Scientist: The target is the MmyB-like transcription regulator ligand binding domain-containing protein from Paenibacillus.

Target sequence: MMSPTLQRILDYLCPCPAFIADRRCNIIGWNKAASAVTSSIGPIGSEERNIVWLSFMRQEMRELVVNWEDFAKDFLTIFRNYYGQYSGDPWYADFTELCGRVSPQFSQLWQHGDLPTTAPVTVRELNHPEAGNMRFEITSFQVYAHADLRCCVYTPLPESETESKMRWLMKDIS

Starting minibinder: NLNSPEDQDIYARNAAEVIRYYIRQKPKGEPLNLLVEFLPGGRVRITSSSGTREFTEAEAEEAGRQ

Here is the predicted structure of the unmutated complex.
Amino acid sequence: MMSPTLQRILDYLCPCPAFIADRRCNIIGWNKAASAVTSSIGPIGSEERNIVWLSFMRQEMRELVVNWEDFAKDFLTIFRNYYGQYSGDPWYADFTELCGRVSPQFSQLWQHGDLPTTAPVTVRELNHPEAGNMRFEITSFQVYAHADLRCCVYTPLPESETESKMRWLMKDIS
Amino acid sequence: NLNSPEDQDIYARNAAEVIRYYIRQKPKGEPLNLLVEFLPGGRVRITSSSGTREFTEAEAEEAGRQ
């Protein structure tokens, strides 16, 4: 469960898009910058608020993220690690089966689970339908204040127009 | 004191500034694992792979500028 203090931390990280996910990859909190940069995805029900699910099931995510396959593989690596660590939780097997049934791409990437061990991707490129190209440095870290929470922070690259584009996108959020 | 909204806001601001600092300082490709503790007097203690540090409000602001 998202604490008020963690939510305030996310808010103070603006204009950097930031969100917190739990060990099942459910997105449990995010800031207004994250809402602004993902505005093209549209409404997301609470049971759909999972980064693995959104990555594979929402075409808007595939259209937003440049090199979507690399993006998806990064989160599948995180998901596999938690699945292995929490294998006694039947949710992981049920969710994996569901995703494989609905998404051939999930099934393909999951069955080819021998993804090369690589350094984490440090730059994320987006093609936002209104703001255009945006580039961020990605940082992902664990928050030890509570359970297995992971915070992802997207920092605009300093020599790009990304920060000004973020300010433009955020001025219209009420 | 974490019981008031004003104290919670000060701690959150300090934590966010320190998080920015650690993001800029971390070695490329390494995970960032932070333990955040709230201490009396509006101080924040951060434990990371490089050890434990305590920050006053002024120290957190300075860290955020770097």
């Amino acid at each position: 469960m998202m604490s008020p203090t963690l939510q305030r931390i996310l808010d103070y990280l603006c204009p950097c898009p930031a969100f917190i996910a739990d060990r099942r990859c459910n997105i449990i909190g995010w800031n207004k910058a994250a809402s602004a940069v993902t505005s093209s995805i549209g409404p997301i029900g609470s049971e759909e608020r999972n980064i693995v699910w959104l990555s594979f099931m929402r075409q808007e995510m595939r259209e937003l993220v440049v090199n979507w396959e690399d993006f998806a593989k990064d989160f599948l690596t995180i998901f596999r690690n938690y699945y292995g660590q929490y294998s006694g939780d039947p949710w992981y097997a049920d969710f994996t089966e569901l995703c494989g049934r609905v998404s051939p791409q999930f099934s393909q990437l999951w069955q080819h689970g021998d993804l090369p061990t690589t350094a984490p991707v440090t730059v994320r490129e987006l093609n936002h339908p209104e703001a255009g190209n945006m580039r961020f440095e990605i940082t992902s870290f664990q928050v030890y204040a509570h359970a297995d929470l992971r915070c992802c922070v997207y920092t605009p690259l300093p020599e790009s127009e990304t920060e000004s584009k973020m300010r433009w996108l955020m001025k219209d959020i009420s | 004191n974490l019981n008031s909204p004003e104290d919670q806001d000060i701690y959150a601001r300090n934590a966010a500034e320190v998080i920015r600092y650690y993001i800029r300082q971390k070695p490329k490709g390494e995970p960032l694992n932070l333990l955040v503790e709230f201490l009396p007097g509006g101080r924040v203690r951060i434990t990371s792979s490089s050890g434990t540090r305590e920050f006053t409000e002024a120290e957190a602001e300075e860290a955020g500028r770097q």

Colleague: The structures and binding effects, however plausible, are computed rather than measured.

Scientist: True or false: A12I with P31M would cost the binder some of its binding.

Colleague: True, the predicted loss is large. The binder's helical Ala12 rests against the target's Arg8 and Ile9, while its loop residue Pro31 has no steady contact. The mutant finds no reliable placement. Isoleucine may crowd the interface, but the pair doesn't reveal which mutation is responsible.

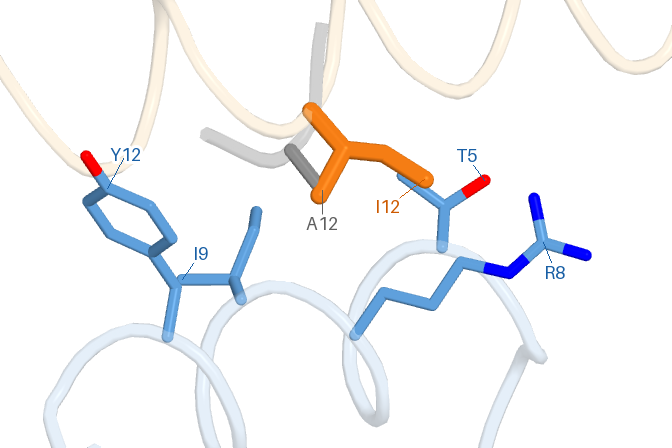
A12I beside target Thr5, Arg8, Ile9 and Tyr12, with the old side chain gray, the new one orange and target residues blue. Each close-up shows one of several predicted models, with close polar atoms joined by dashes; the text follows the consensus of the predictions, so the two can differ.

Scientist: Can you tell me whether N33F damages the interface?

Colleague: No damage is predicted; binding likely holds. Asn33, on the binder's first strand, has no lasting contact, and phenylalanine only grazes the target's Ser140. The ring apparently finds little to bury itself against.

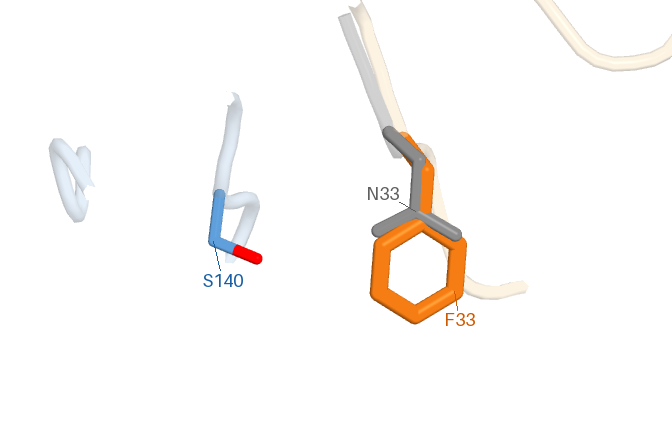
N33F near target Ser140, with the old binder laid onto the new pose.

Scientist: Choose one label for S4T with G42L: beneficial, detrimental or neutral.

Colleague: Beneficial, by prediction. Both are loop positions without steady target contact before or after. The binder's Gln8 gains a hydrogen bond to the target's Arg8, so the effect may be indirect, and neither mutation can be credited alone. The pair is carried forward in the working design.

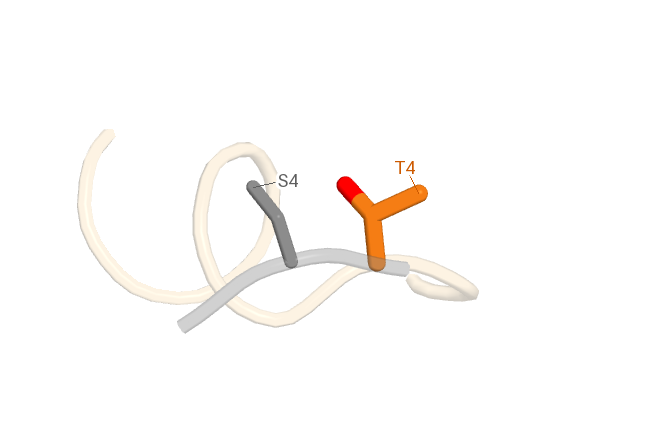
S4T, with no target residue close enough to draw.

Scientist: Does A12M make this a worse binder than the working design?

Colleague: Yes, it is predicted to bind far worse. Alanine's packing against the target's Arg8 and Ile9 gives way to no dependable bound arrangement. Even flexible methionine seems too large where the binder's helix meets the target's.

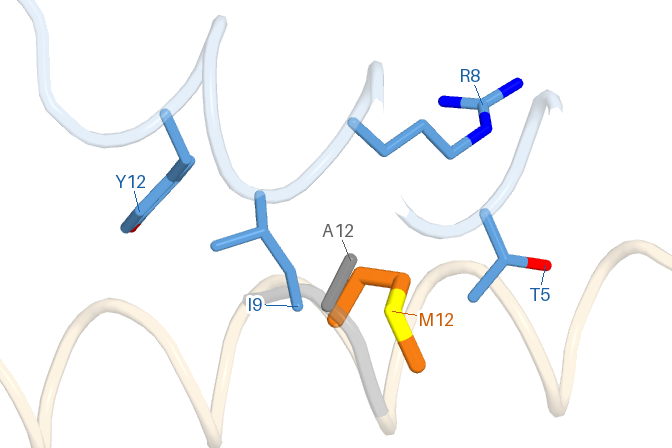
A12M beside target Thr5, Arg8, Ile9 and Tyr12.

Scientist: How should R20A rank against the working design?

Colleague: Below it in predicted binding. From the binder's helix, Arg20 hydrogen-bonds to the backbone of the target's Tyr12, Leu13 and Cys14, and lies against Leu13. Alanine loses all of this. Arginine's reach and hydrogen-bond donors probably suit the carbonyls exposed where that target helix ends.

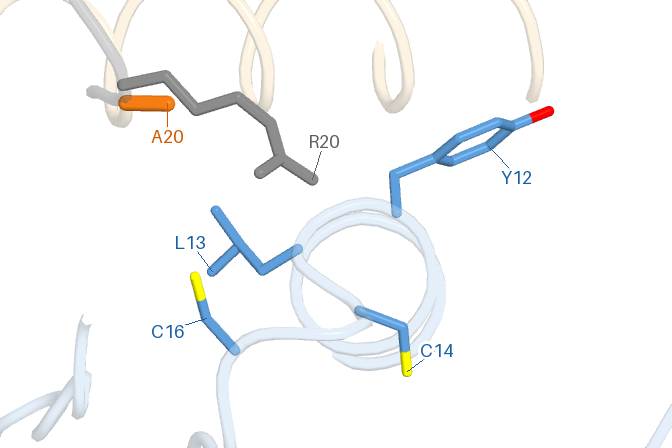
R20A beside target Tyr12, Leu13, Cys14 and Cys16.

Scientist: True or false: L34I with F38I would weaken binding.

Colleague: False; predicted binding is retained. On the binder's strand, Ile34 keeps leucine's packing on the target's Phe141 and its backbone hydrogen bond with Gln142. Position 38 trades the target's Thr5 for Ile9 and Tyr144. Elsewhere the binder gains some packing but loses its Gln8 hydrogen bond and Glu37 contact, so the changes may offset each other.

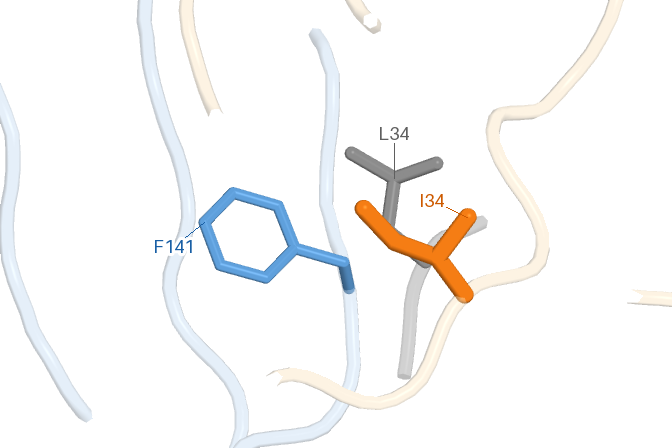
L34I beside target Phe141.

Scientist: Would A12E with I23R damage the interface?

Colleague: Yes, binding likely suffers greatly, and the mutant has no convincing docked position. The binder's Ala12 had nestled against the target's Arg8 and Ile9, and its helical Ile23 against Thr139 and Thr155 on the target's strands. Burying a larger, charged side chain could be costly at either site, even with Arg8 near the glutamate.

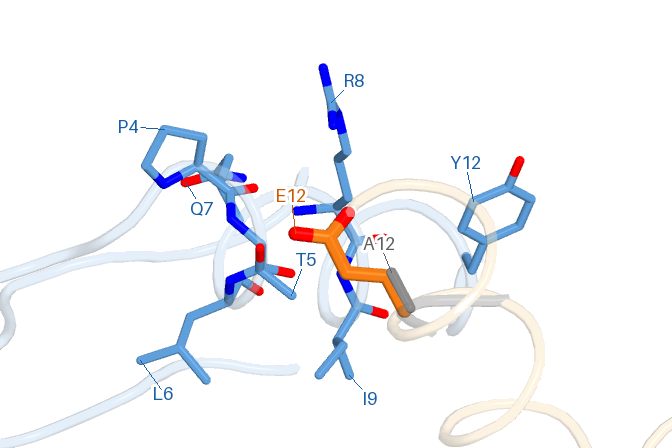
A12E near target Arg8, Ile9 and Tyr12, with the mutant laid onto the earlier design's pose.

Scientist: Which label fits A12F with L34F: beneficial, detrimental or neutral?

Colleague: Detrimental, and strongly so in the prediction. The binder's Phe12 adds the target's Thr5 to alanine's contacts, while Phe34 keeps leucine's and adds a backbone hydrogen bond with the target's Ser140. Packing on the target's Ile9 is gained by the binder's Phe38 but lost by its Ala15. Bulk at position 12 may be shifting the helix, though the mutations aren't separated here.

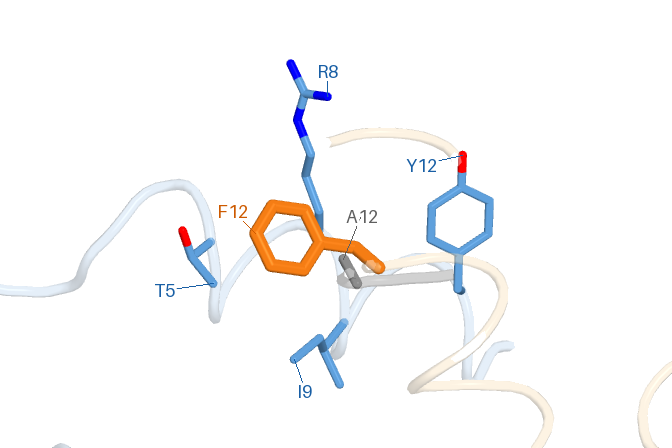
A12F beside target Thr5, Arg8, Ile9 and Tyr12.

Scientist: Is the binder worse after P5I?

Colleague: No, it is expected to bind about the same. At the start of the binder's helix, proline and isoleucine both just brush the target's Arg8. The binder's Gln8 loses its hydrogen bond, which suggests that bond is dispensable.

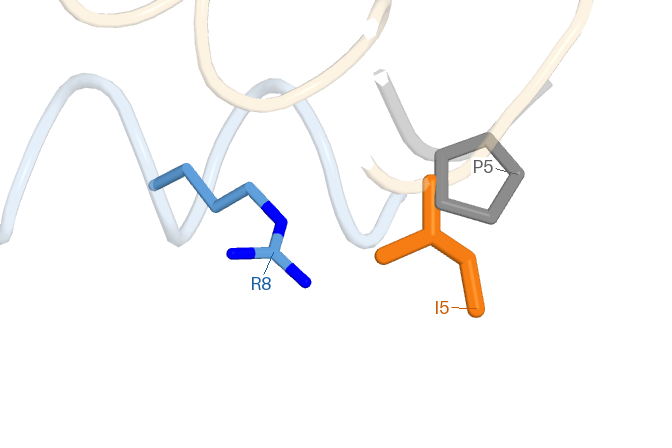
P5I near target Arg8.

Scientist: Where does A12W rank against the working design?

Colleague: Far below it in predicted binding. Alanine's methyl fits against the target's Arg8 and Ile9, whereas tryptophan leaves the binder without a well-defined binding mode. Its double ring presumably has no room between the helices.

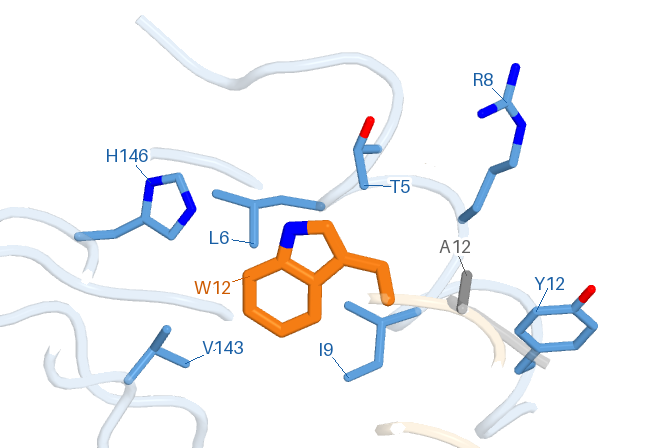
A12W among target residues including Thr5, Arg8, Ile9, Tyr12 and Val143.

Scientist: True or false: A12Y would cost some binding.

Colleague: True, much of the predicted binding is lost. The new tyrosine touches the target's Thr5, Arg8 and Tyr12, but gives up alanine's contact with Ile9. The binder also loses Asp9's packing on target Tyr12, Ala16's on target Leu13, and Gln8's hydrogen bond. The ring seems to prop the helices apart.

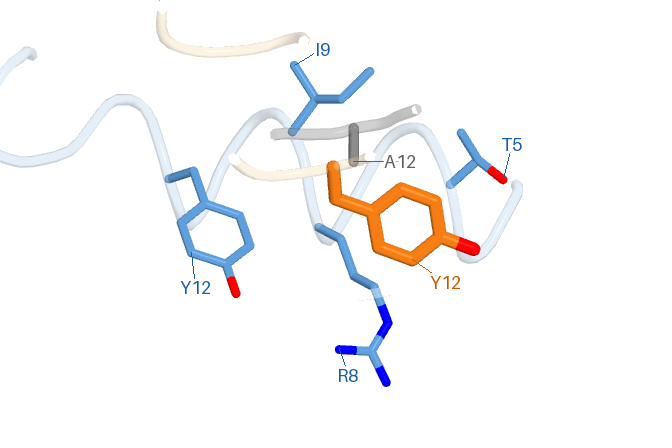
A12Y beside target Thr5, Arg8, Ile9 and Tyr12.

Scientist: Can you say whether A12I alone harms the interface?

Colleague: It does; binding likely falls sharply, even without P31M. Isoleucine keeps the target's Arg8 and Ile9 and adds Thr5 and Tyr12, yet the binder's Gln8, Asp9 and Ala16 lose the same contacts as with tyrosine. A side chain can touch more of the target while apparently unseating its neighbors.

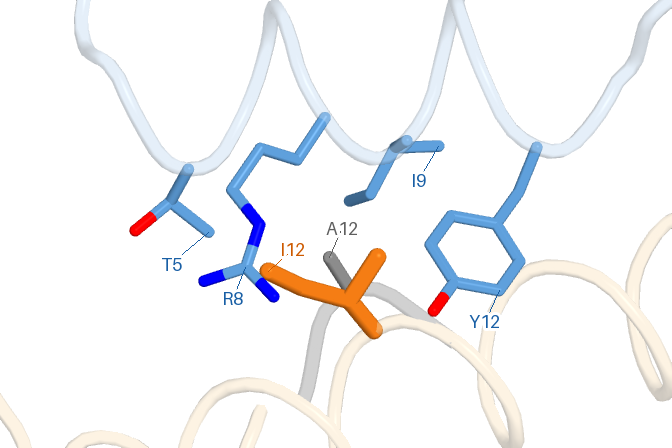
A12I beside target Thr5, Arg8, Ile9 and Tyr12.

Scientist: Is E37M beneficial, detrimental or neutral?

Colleague: Neutral, as modelled. The binder's strand residue Glu37 leans on the target's Tyr144, while methionine makes no steady contact, and the binder's Gln8 hydrogen bond disappears again. Neither interaction appears to carry much weight.

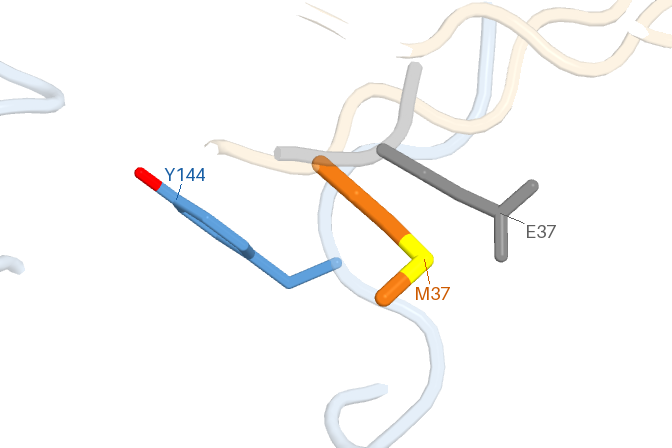
E37M near target Tyr144.

Scientist: Does L34I by itself give a worse binder?

Colleague: No, predicted binding is about the same. Like leucine, isoleucine sits against the target's Phe141 and keeps the backbone hydrogen bond with Gln142. The binder's Phe38 also picks up the target's Ile9. Either branched hydrophobic side chain seems to serve.

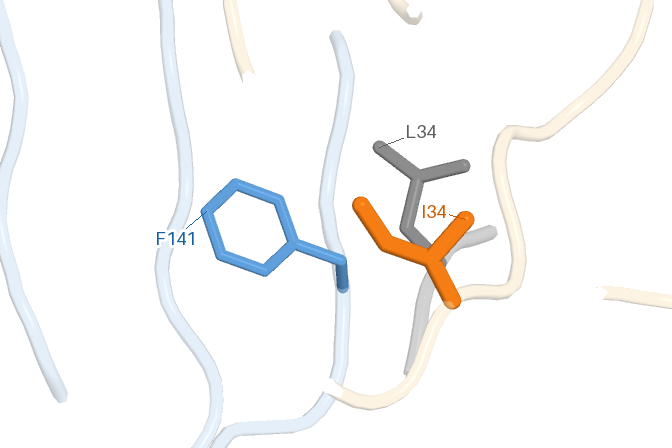
L34I beside target Phe141.

Scientist: How should L2M with I19M be ranked?

Colleague: Level with the working design in predicted binding. The binder's loop position 2 loses a faint touch on the target's Thr5. In the helix, Met19 keeps isoleucine's contact with target Phe141 and also reaches Ile9 and Leu13, so this hydrophobic patch appears to have room. Other additions, including a salt bridge from binder Lys28 to target Glu159, bring no net gain.

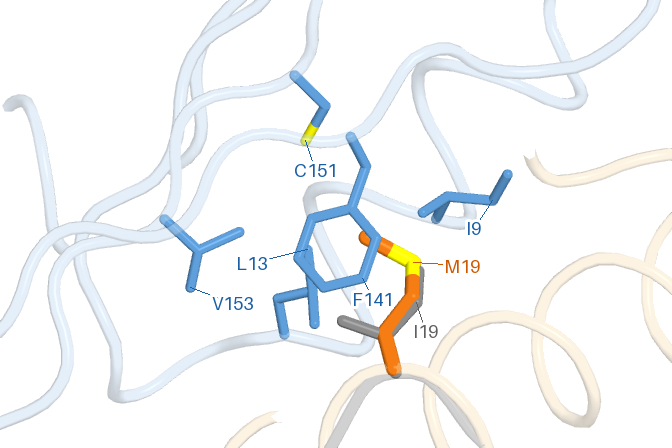
I19M beside target Ile9, Leu13, Phe141, Cys151 and Val153.

Scientist: True or false: A12L would reduce binding.

Colleague: True, a large drop is predicted. Alanine's fit against the target's Arg8 and Ile9 is lost, and no trustworthy complex emerges. Leucine is hydrophobic and favors helices, so size is the likely problem, as with the other replacements here.

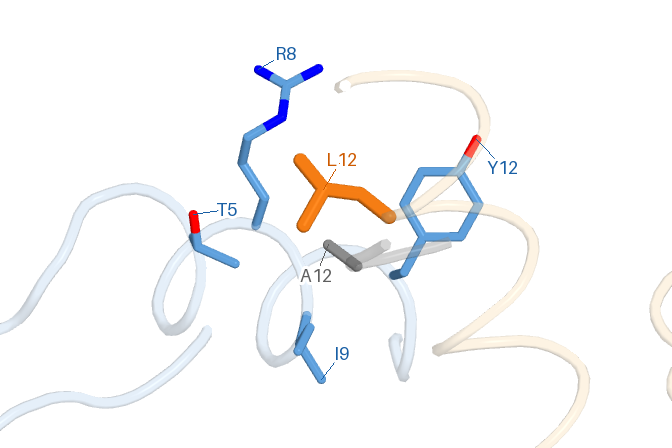
A12L beside target Thr5, Arg8, Ile9 and Tyr12.

Scientist: Would D9Q damage the interface?

Colleague: Yes, binding likely suffers. The binder's helical Asp9 packs against the target's Tyr12 and hydrogen-bonds to it. Glutamine instead lies against the target's Arg8, and the binder's Gln8 loses its bond to that arginine. A short carboxylate probably suits both the tyrosine and the nearby positive charge better.

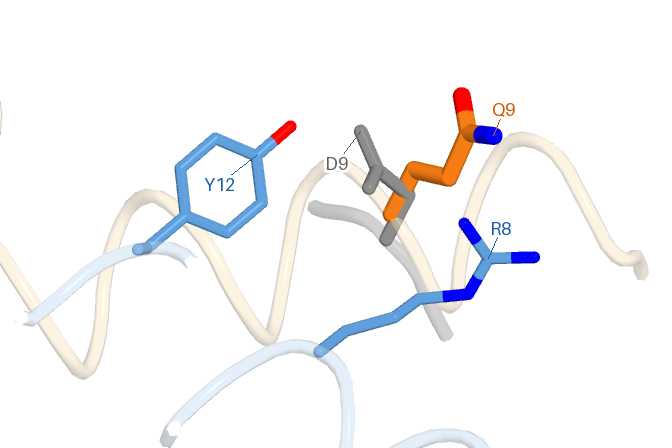
D9Q beside target Arg8 and Tyr12.

Scientist: Pick a label for N3D: beneficial, detrimental or neutral.

Colleague: Beneficial in the prediction, so it joins the working design. Neither asparagine nor aspartate holds a target contact from this binder loop, so the contacts don't explain the gain. A negative charge just before the binder's helix might stabilize its start.

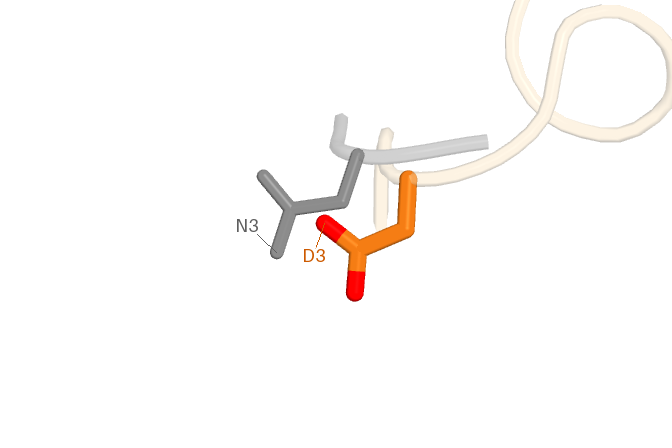
N3D, with no target residue close enough to draw.

Scientist: Is the binder worse after V18A than the working design?

Colleague: No, it is predicted to bind better, and the mutation is kept. Neither side chain at this helix position steadily touches the target, but the binder's Pro31 now meets the target's Thr122. Alanine favors helices more than valine does and may let the binder settle differently.

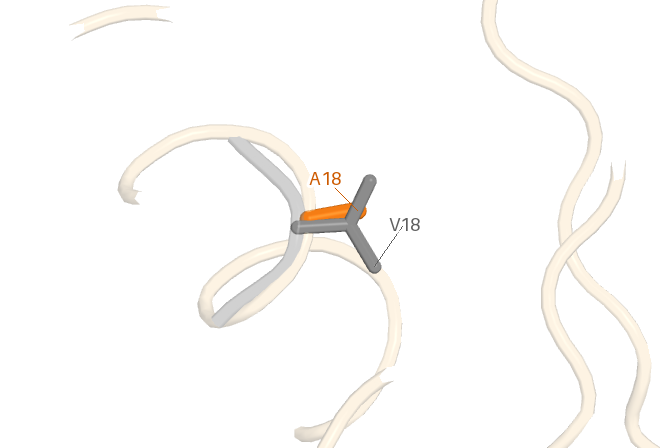
V18A, with no target residue close enough to draw.

Scientist: Which design is best overall?

Colleague: The one carrying N3D, S4T, V18A and G42L: NLDTPEDQDIYARNAAEAIRYYIRQKPKGEPLNLLVEFLPGLRVRITSSSGTREFTEAEAEEAGRQ

It is predicted to bind far better than the start, with a confidently modelled interface, although none of these mutations makes steady target contact.

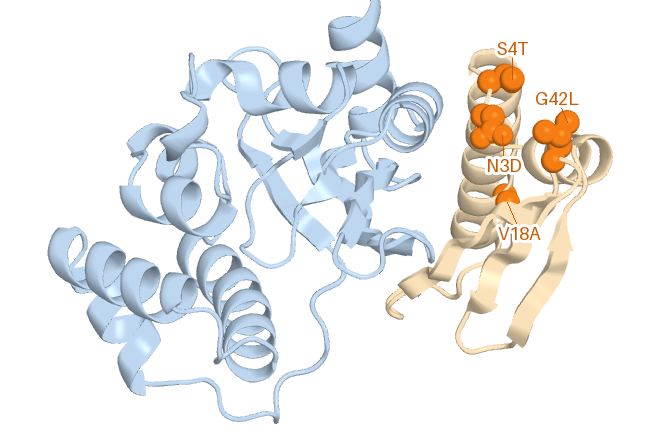
The final complex, with the target pale blue, the binder pale orange and side chains that differ from the start as orange spheres.

Scientist: What does this target want from a binder?

Colleague: The predictions favor a helix lying close against the target's Arg8, Ile9, Tyr12 and Leu13. Binder position 12 should stay alanine, with Ala15 and Ala16 also fitting against that surface. Position 9 favors aspartate for the target's Tyr12, and position 20 arginine for the backbone at the target helix's end.

Hydrophobic side chains cover the target's Phe141: isoleucine or methionine at binder position 19, and leucine or isoleucine at 34. The binder's Ile23 rests on the target's Thr139 and Thr155. Alongside, the binder's Leu32, Leu34 and Val36 pair through their backbones with the target's Ser140, Gln142 and Tyr144, while binder positions 5, 33 and 37 tolerate the replacements tried.

The predictions argue against removing the binder's Arg20, swapping its Asp9 for glutamine and, above all, putting anything larger than alanine at its position 12.